Mutating a minibinder against a NUDIX hydrolase

The target was a NUDIX hydrolase from a Gammaproteobacteria bacterium. Its site comprised an acidic loop, one face of a helix, neighboring strands, and a second loop bearing histidine, aspartate and arginine.

The target sequence was: MSWVPHITVASIIKKNNEYLFVEEYINDKKVLNQPAGHLEEDETLEEGCIRETLEETAYDVEVDYLVGIYQERKKNSLDMWLRFCFKCNILEEHVDRSLDKNILRKLWLPKKELTSSNFLYRSDMVLKCIEDYEKGVKYPKEILKNLLEK

The starting design, a 94-residue minibinder, was: QPLDPGLPPAERYELALRRAREEVARRGKKRYRFSRDEIEAAADYLEERLRERGRSPEEAREIAEKFREILLRYGGNVTPEDFEYFFEAALRKQ

Co-folded model of the target and the binder:
Amino acid sequence: MSWVPHITVASIIKKNNEYLFVEEYINDKKVLNQPAGHLEEDETLEEGCIRETLEETAYDVEVDYLVGIYQERKKNSLDMWLRFCFKCNILEEHVDRSLDKNILRKLWLPKKELTSSNFLYRSDMVLKCIEDYEKGVKYPKEILKNLLEK
Amino acid sequence: QPLDPGLPPAERYELALRRAREEVARRGKKRYRFSRDEIEAAADYLEERLRERGRSPEEAREIAEKFREILLRYGGNVTPEDFEYFFEAALRKQ
């Protein structure tokens, strides 16, 4: 059995000085994450990011730029995570669309609430990518070349 | 295979959806990559339906263009249900 990493895409969305999160249960605990999920077959990283955001928040977004690529493995885990994190802008909210069944809610948090003890985050990458965004780290999304054949 | 441009927009739309449903069922996949031709067929039919509902030609064209832009942002790679959802949502816009 060959080893493969978990490839994920994530969106940073900021509006009115607040950041968008989704909440889900992991092992009976509520955790926050950006809208995010695994890259699926036959889609580009950008397409996957837009898709996950629609499914988990009902927002239609465009990708502005790449904030970073984050590699993480928890101690005592065989799982390697490779997360492509994008800054995205909201184009529309589809208010009549149900969120993915695993999503308890979406919520907006101001920067000053991110480190409060009231929230658990899915991983260290969740706040790290916002920190990088706040520092102005960005790369053109065109660095990600789409060579998928049609 | 490109859709026959001589077919009415409604038939081209229905053919695009049928192709997508058959492909996802046959391959056990969730999504189908709608071609630009298939997206244009749906946009043309949407514009026609909006005009039948009393929208001005300019409004119908603008709504159809937004539908086209949404689908192209996904690379056309959506479930058949979401393709229909975006079509119906555009048709319901006021």

All structures and outcomes here were computed rather than measured, so they remain unverified predictions. Each variant added one mutation to the running best, initially the starting design, and was compared with it.

Phe86→Leu changed a residue in binder helix 4 that rested against the target's Leu54 and His94. The predicted effect on binding was strongly unfavorable. The variant could not be placed on the target with confidence, which suggested that this design relied on the broad aromatic ring to stay seated.

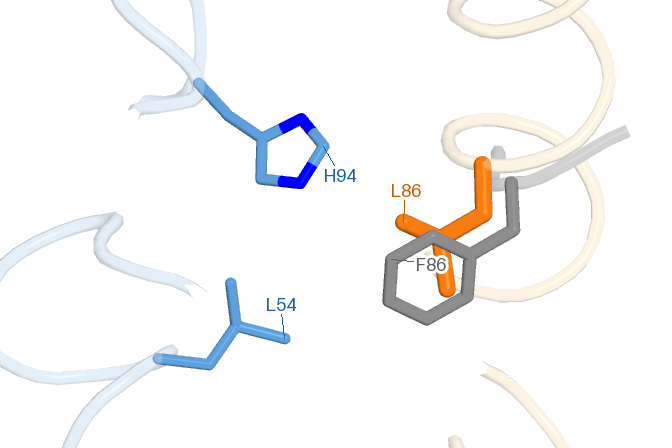
Binder Phe86→Leu is shown with the old side chain in gray, the new one in orange, and target Leu54 and His94 in blue. Dashes in these pictures mark polar contacts in a single prediction; some don't hold up in repeat predictions, and the text doesn't count them.

Lys30→Met replaced a binder loop residue that formed a salt bridge with the target's Glu40. Afterward, the binder was predicted to hold on more loosely than the running best. Methionine found no lasting partner, although binder Tyr74 gained a hydrogen bond to target Asp60. Losing a positive charge beside the acidic loop was the likely cost.

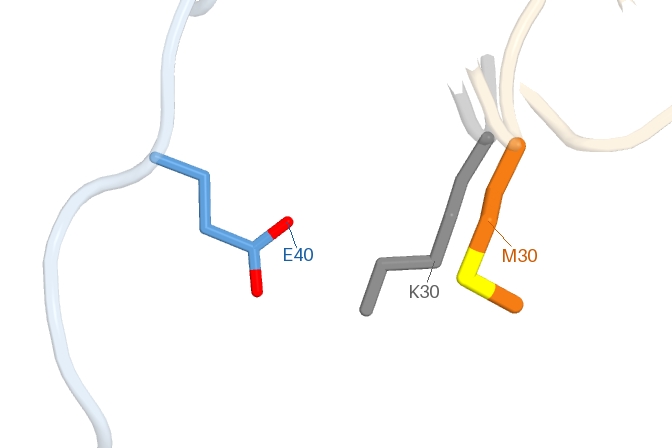
Binder Lys30→Met is shown with target Glu40.

Gly75→Met added a side chain at a binder loop position that only grazed the target's Glu47. The variant showed reduced binding in the model. Methionine lay against target Ile50, but its neighbors rearranged: binder Tyr74 traded target Arg51 for Glu62 and Leu91, and binder Arg73 lost target Asp60 and Glu62. The disturbance apparently outweighed the added packing.

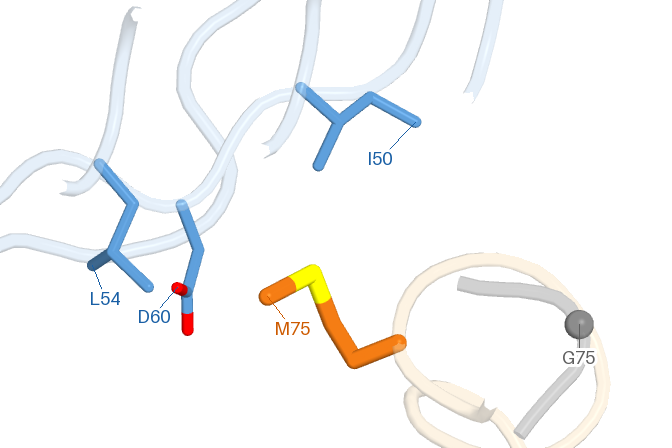
Binder Gly75→Met is shown with target Ile50, Leu54 and Asp60, the old binder overlaid on the new pose.

Phe86→Ser put a small polar group in place of the binder ring that touched target Leu54 and His94. With it, the design was predicted to rank far below the running best. No reliable bound arrangement emerged, plausibly because serine offered almost no nonpolar surface to cover that patch.

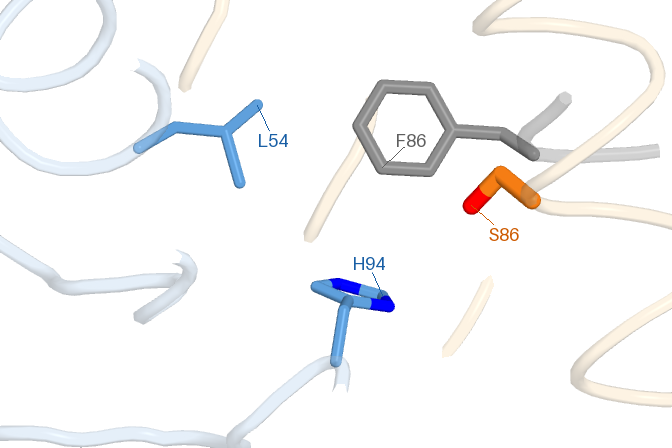
Binder Phe86→Ser is shown with target Leu54 and His94.

Gly75→Ala added just a methyl group to the binder glycine near target Glu47. The computed verdict was much worse, and the binder's placement became uncertain. Since the larger methionine had done less harm, bulk alone could not explain this. The loop may have needed a backbone shape that glycine adopts most easily.

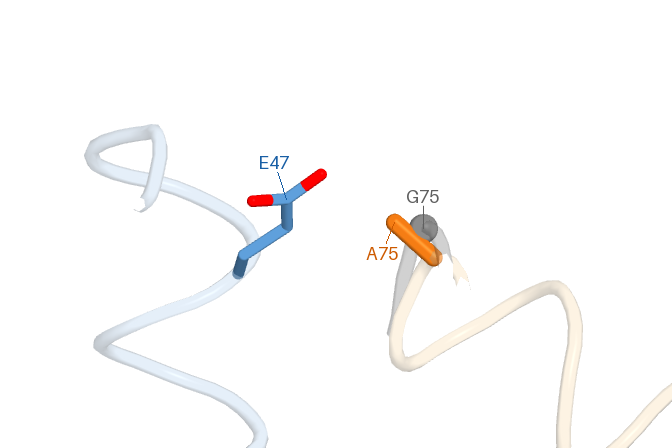
Binder Gly75→Ala is shown with target Glu47.

Asn77→Lys altered a binder loop residue that hydrogen-bonded to the backbone of target Asp42. Its modelled effect on binding was unfavorable. Lysine formed a salt bridge with Asp42 and reached the backbone of target Glu41. Some contacts appeared elsewhere, but binder Lys29 and Arg33 lost their salt bridges to target Asp42 and Glu47, respectively. The new charge probably competed with those already there.

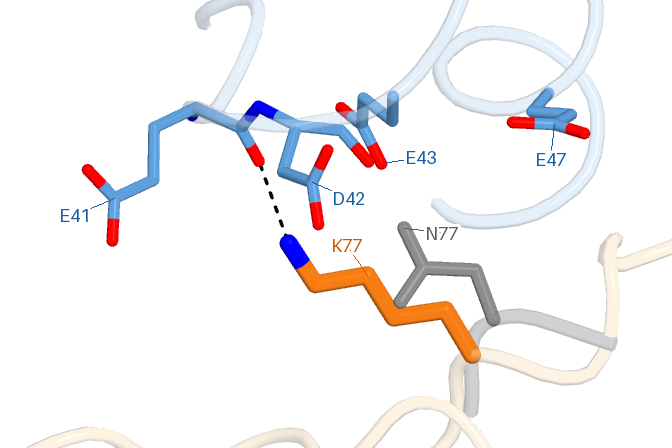
Binder Asn77→Lys is shown with target Glu41, Asp42, Glu43 and Glu47.

Tyr85→Trp exchanged a ring in binder helix 4 that leaned on target His94 and hydrogen-bonded to both His94 and Asp96. The binder was then expected to grip more tightly than the running best, and the mutation was carried forward. Tryptophan gave up those hydrogen bonds and lay against target His94 and Arg97. Its wider ring likely suited the flat groups of histidine and arginine.

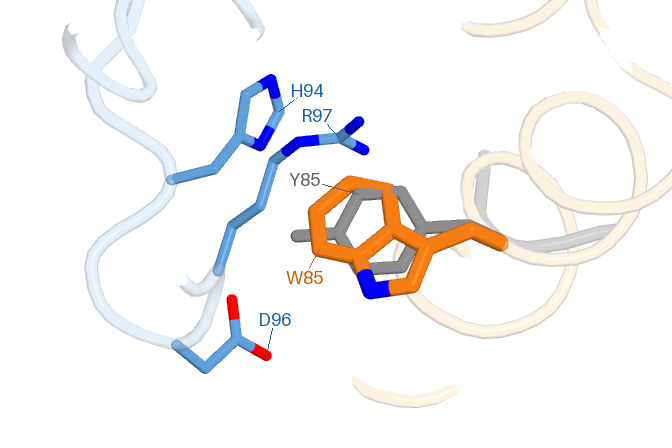
Binder Tyr85→Trp is shown with target His94, Asp96 and Arg97.

Ile70→Met changed a residue in binder helix 3 that scarcely reached target Asp60. This variant showed improved predicted binding and became the running best. Methionine settled against Asp60, while binder Tyr74 gained a hydrogen bond to that aspartate and contact with target Leu54. A longer, unbranched side chain may have let the helix fit more closely.

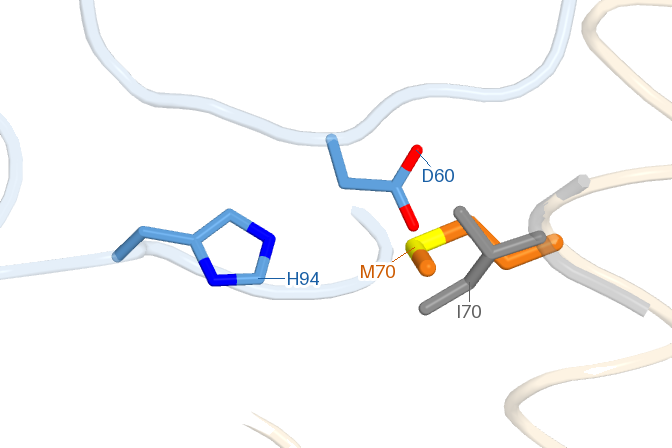
Binder Ile70→Met is shown with target Asp60 and His94.

Trp85→Gln replaced the binder tryptophan, which by then touched target His94, Asp96 and Arg97. The prediction placed this variant below the running best. Glutamine made no consistent contact, and binder Arg92 lost its salt bridge to Asp96. Together with the tyrosine result, this suggested that aromatic surface mattered more here than hydrogen bonding.

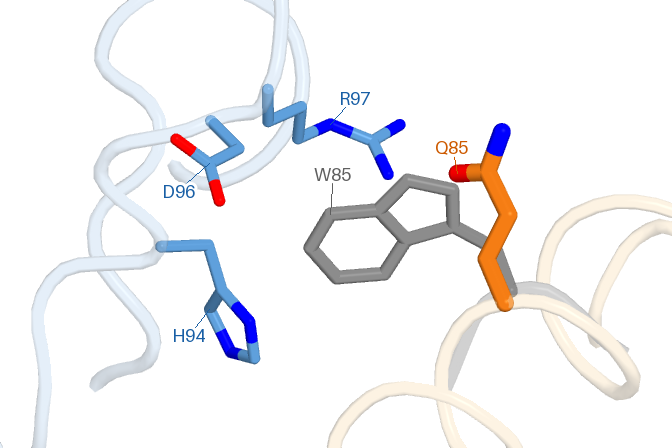
Binder Trp85→Gln is shown with target His94, Asp96 and Arg97.

Phe86→Leu came up again, now in a binder carrying Met70 and Trp85, with the phenylalanine still against target Leu54 and His94. The computed call was no real difference, and phenylalanine stayed. Leucine only brushed His94, so its own contacts did not explain the tolerance. Perhaps the two retained mutations had made the interface less dependent on this ring, though neither could be credited alone.

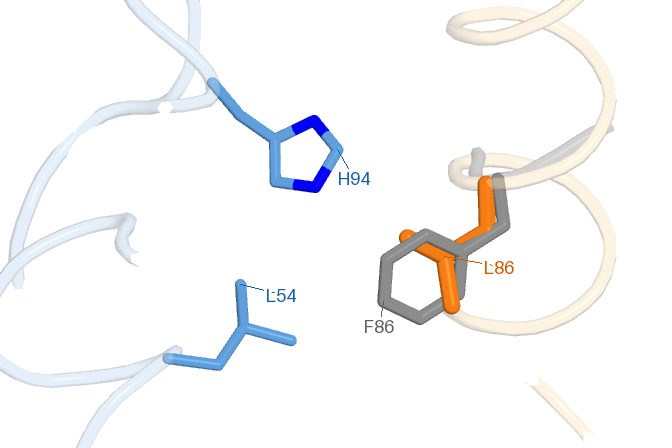
Binder Phe86→Leu is shown with target Leu54 and His94.

Arg92→Tyr changed a residue in binder helix 4 that formed a salt bridge with target Asp96. The predicted effect on binding was highly unfavorable. Tyrosine kept no stable hold on the target, suggesting that the charge pair had anchored this end of the helix.

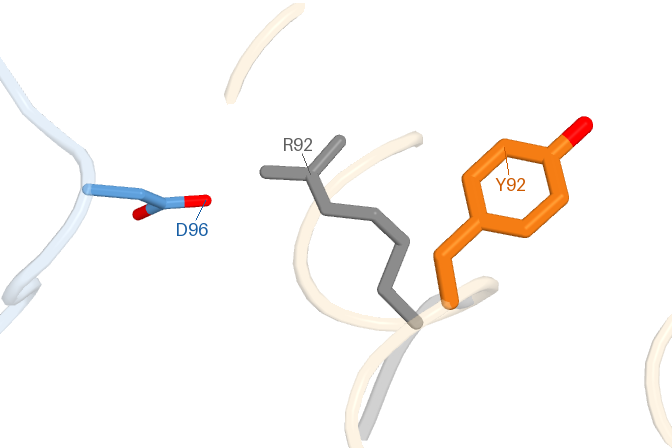
Binder Arg92→Tyr is shown with target Asp96.

Arg33→Glu reversed the charge of a binder loop residue that paired with target Glu47 and hydrogen-bonded to the backbone of target Asp42. The modelled binder held on far more loosely than the running best. Glutamate paired with target Lys150 instead, and binder Arg31 lost its salt bridge to target Glu43. The acidic patch probably repelled the new carboxylate, with the substitute bridge offering little compensation.

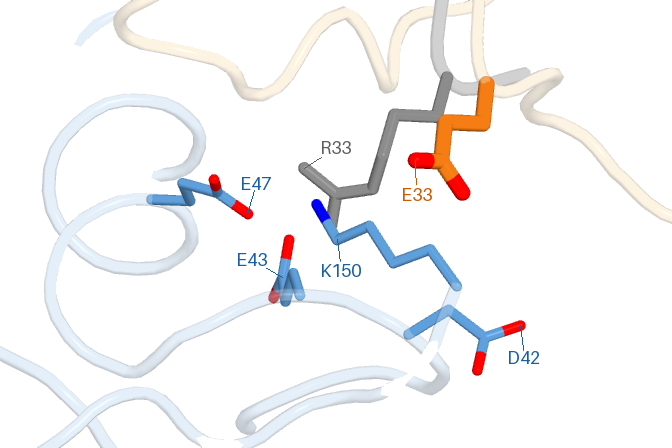
Binder Arg33→Glu is shown with target Asp42, Glu43, Glu47 and Lys150.

Arg73→His replaced a residue in binder helix 3 that formed a salt bridge with target Asp60 and lay along Glu62 and Leu91. The variant showed reduced predicted binding. Histidine kept that packing, added target Ile50 and hydrogen-bonded to the backbone of target Val61. Shorter and mostly neutral, it lost the salt bridge, which seemingly mattered more.

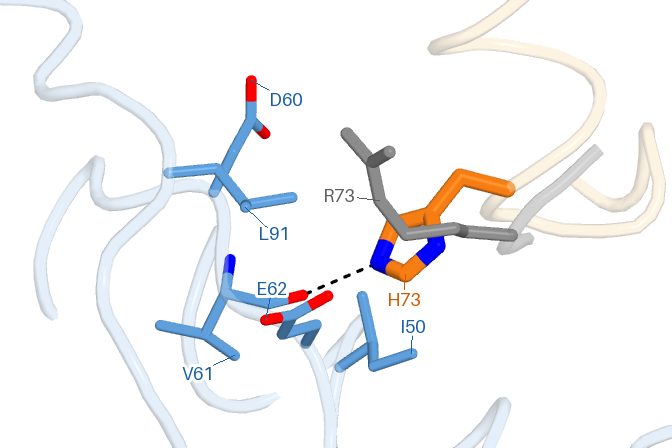
Binder Arg73→His is shown with target Ile50, Asp60, Val61, Glu62 and Leu91.

Tyr74→Arg changed the adjacent binder residue, which touched target Ile50 and Leu54 and hydrogen-bonded to Asp60. The design was predicted to rank above the running best, and the mutation was kept. Arginine stayed against Ile50 and formed a salt bridge with Asp60. That pairing likely outweighed losing both the Leu54 contact and the packing of binder Arg31 against target Glu40.

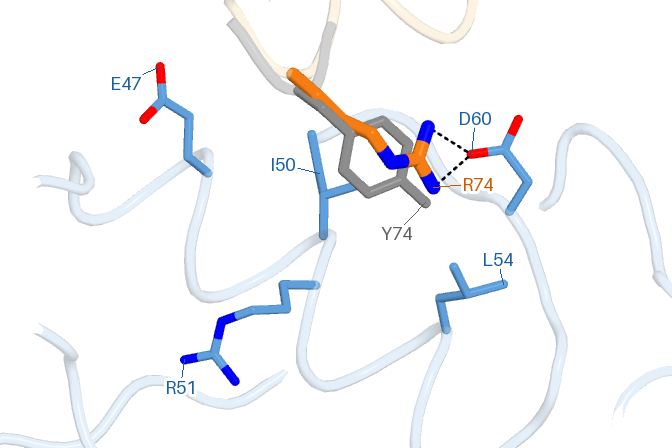
Binder Tyr74→Arg is shown with target Glu47, Ile50, Arg51, Leu54 and Asp60.

Arg73→Leu put a nonpolar side chain where the binder arginine still met target Asp60, Glu62 and Leu91. The computed verdict was worse, so arginine stayed. Leucine touched target Ile50 and Glu62, and binder Lys66 gained a salt bridge to target Glu92. As with histidine, packing apparently could not replace the charge pair with Asp60, even with binder Arg74 alongside.

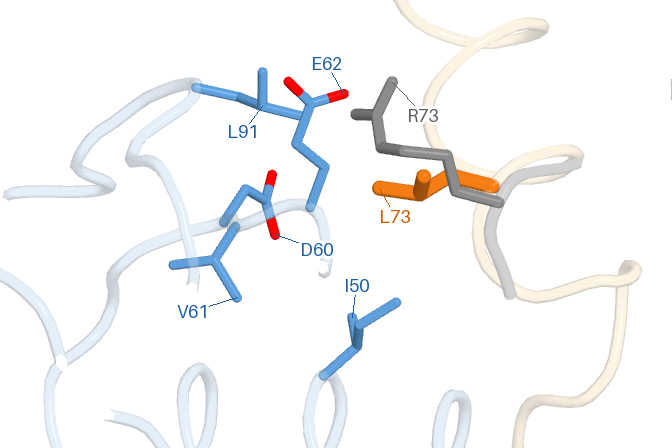
Binder Arg73→Leu is shown with target Ile50, Asp60, Val61, Glu62 and Leu91.

The best design overall combined Ile70→Met, Tyr74→Arg and Tyr85→Trp. It ranked far above the start in the predictions, and its interface was modelled with confidence.

Its sequence was: QPLDPGLPPAERYELALRRAREEVARRGKKRYRFSRDEIEAAADYLEERLRERGRSPEEAREIAEKFREMLLRRGGNVTPEDFEWFFEAALRKQ

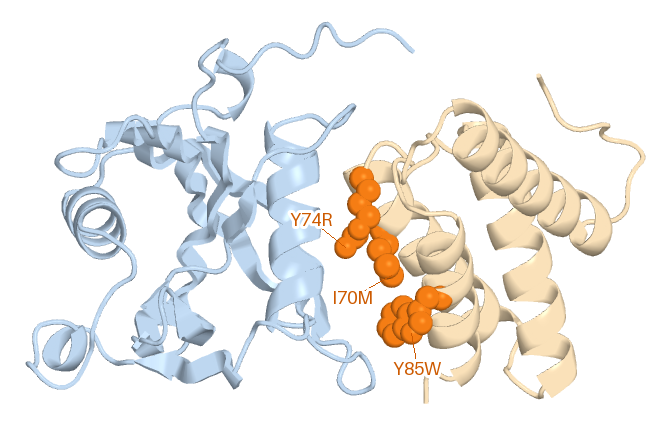
The final complex is shown with the target in pale blue, the binder in pale orange, and binder Met70, Arg74 and Trp85 as orange spheres.

The predictions favored a binder that met this largely acidic site with well-placed positive charges. Binder Lys29, Lys30, Arg31 and Arg33 engaged target Glu40, Asp42, Glu43 and Glu47, helped by a neutral hydrogen-bonding residue, binder Asn77. Target Asp60 was best served by arginines at binder positions 73 and 74, with a flexible methionine at 70. Binder Arg92 paired with target Asp96, while binder Lys93 and Asp82, both untested, paired with target Glu92 and Arg97.

Near target Leu54, His94 and Arg97, the predictions favored aromatic binder residues: tryptophan at 85 and phenylalanine at 86, where leucine was tolerated only in a later design. They disfavored small or nonaromatic polar side chains at those two positions, replacing Gly75, adding a lysine at 77, and removing or reversing the binder's paired positive charges, even when the replacement made new contacts of its own.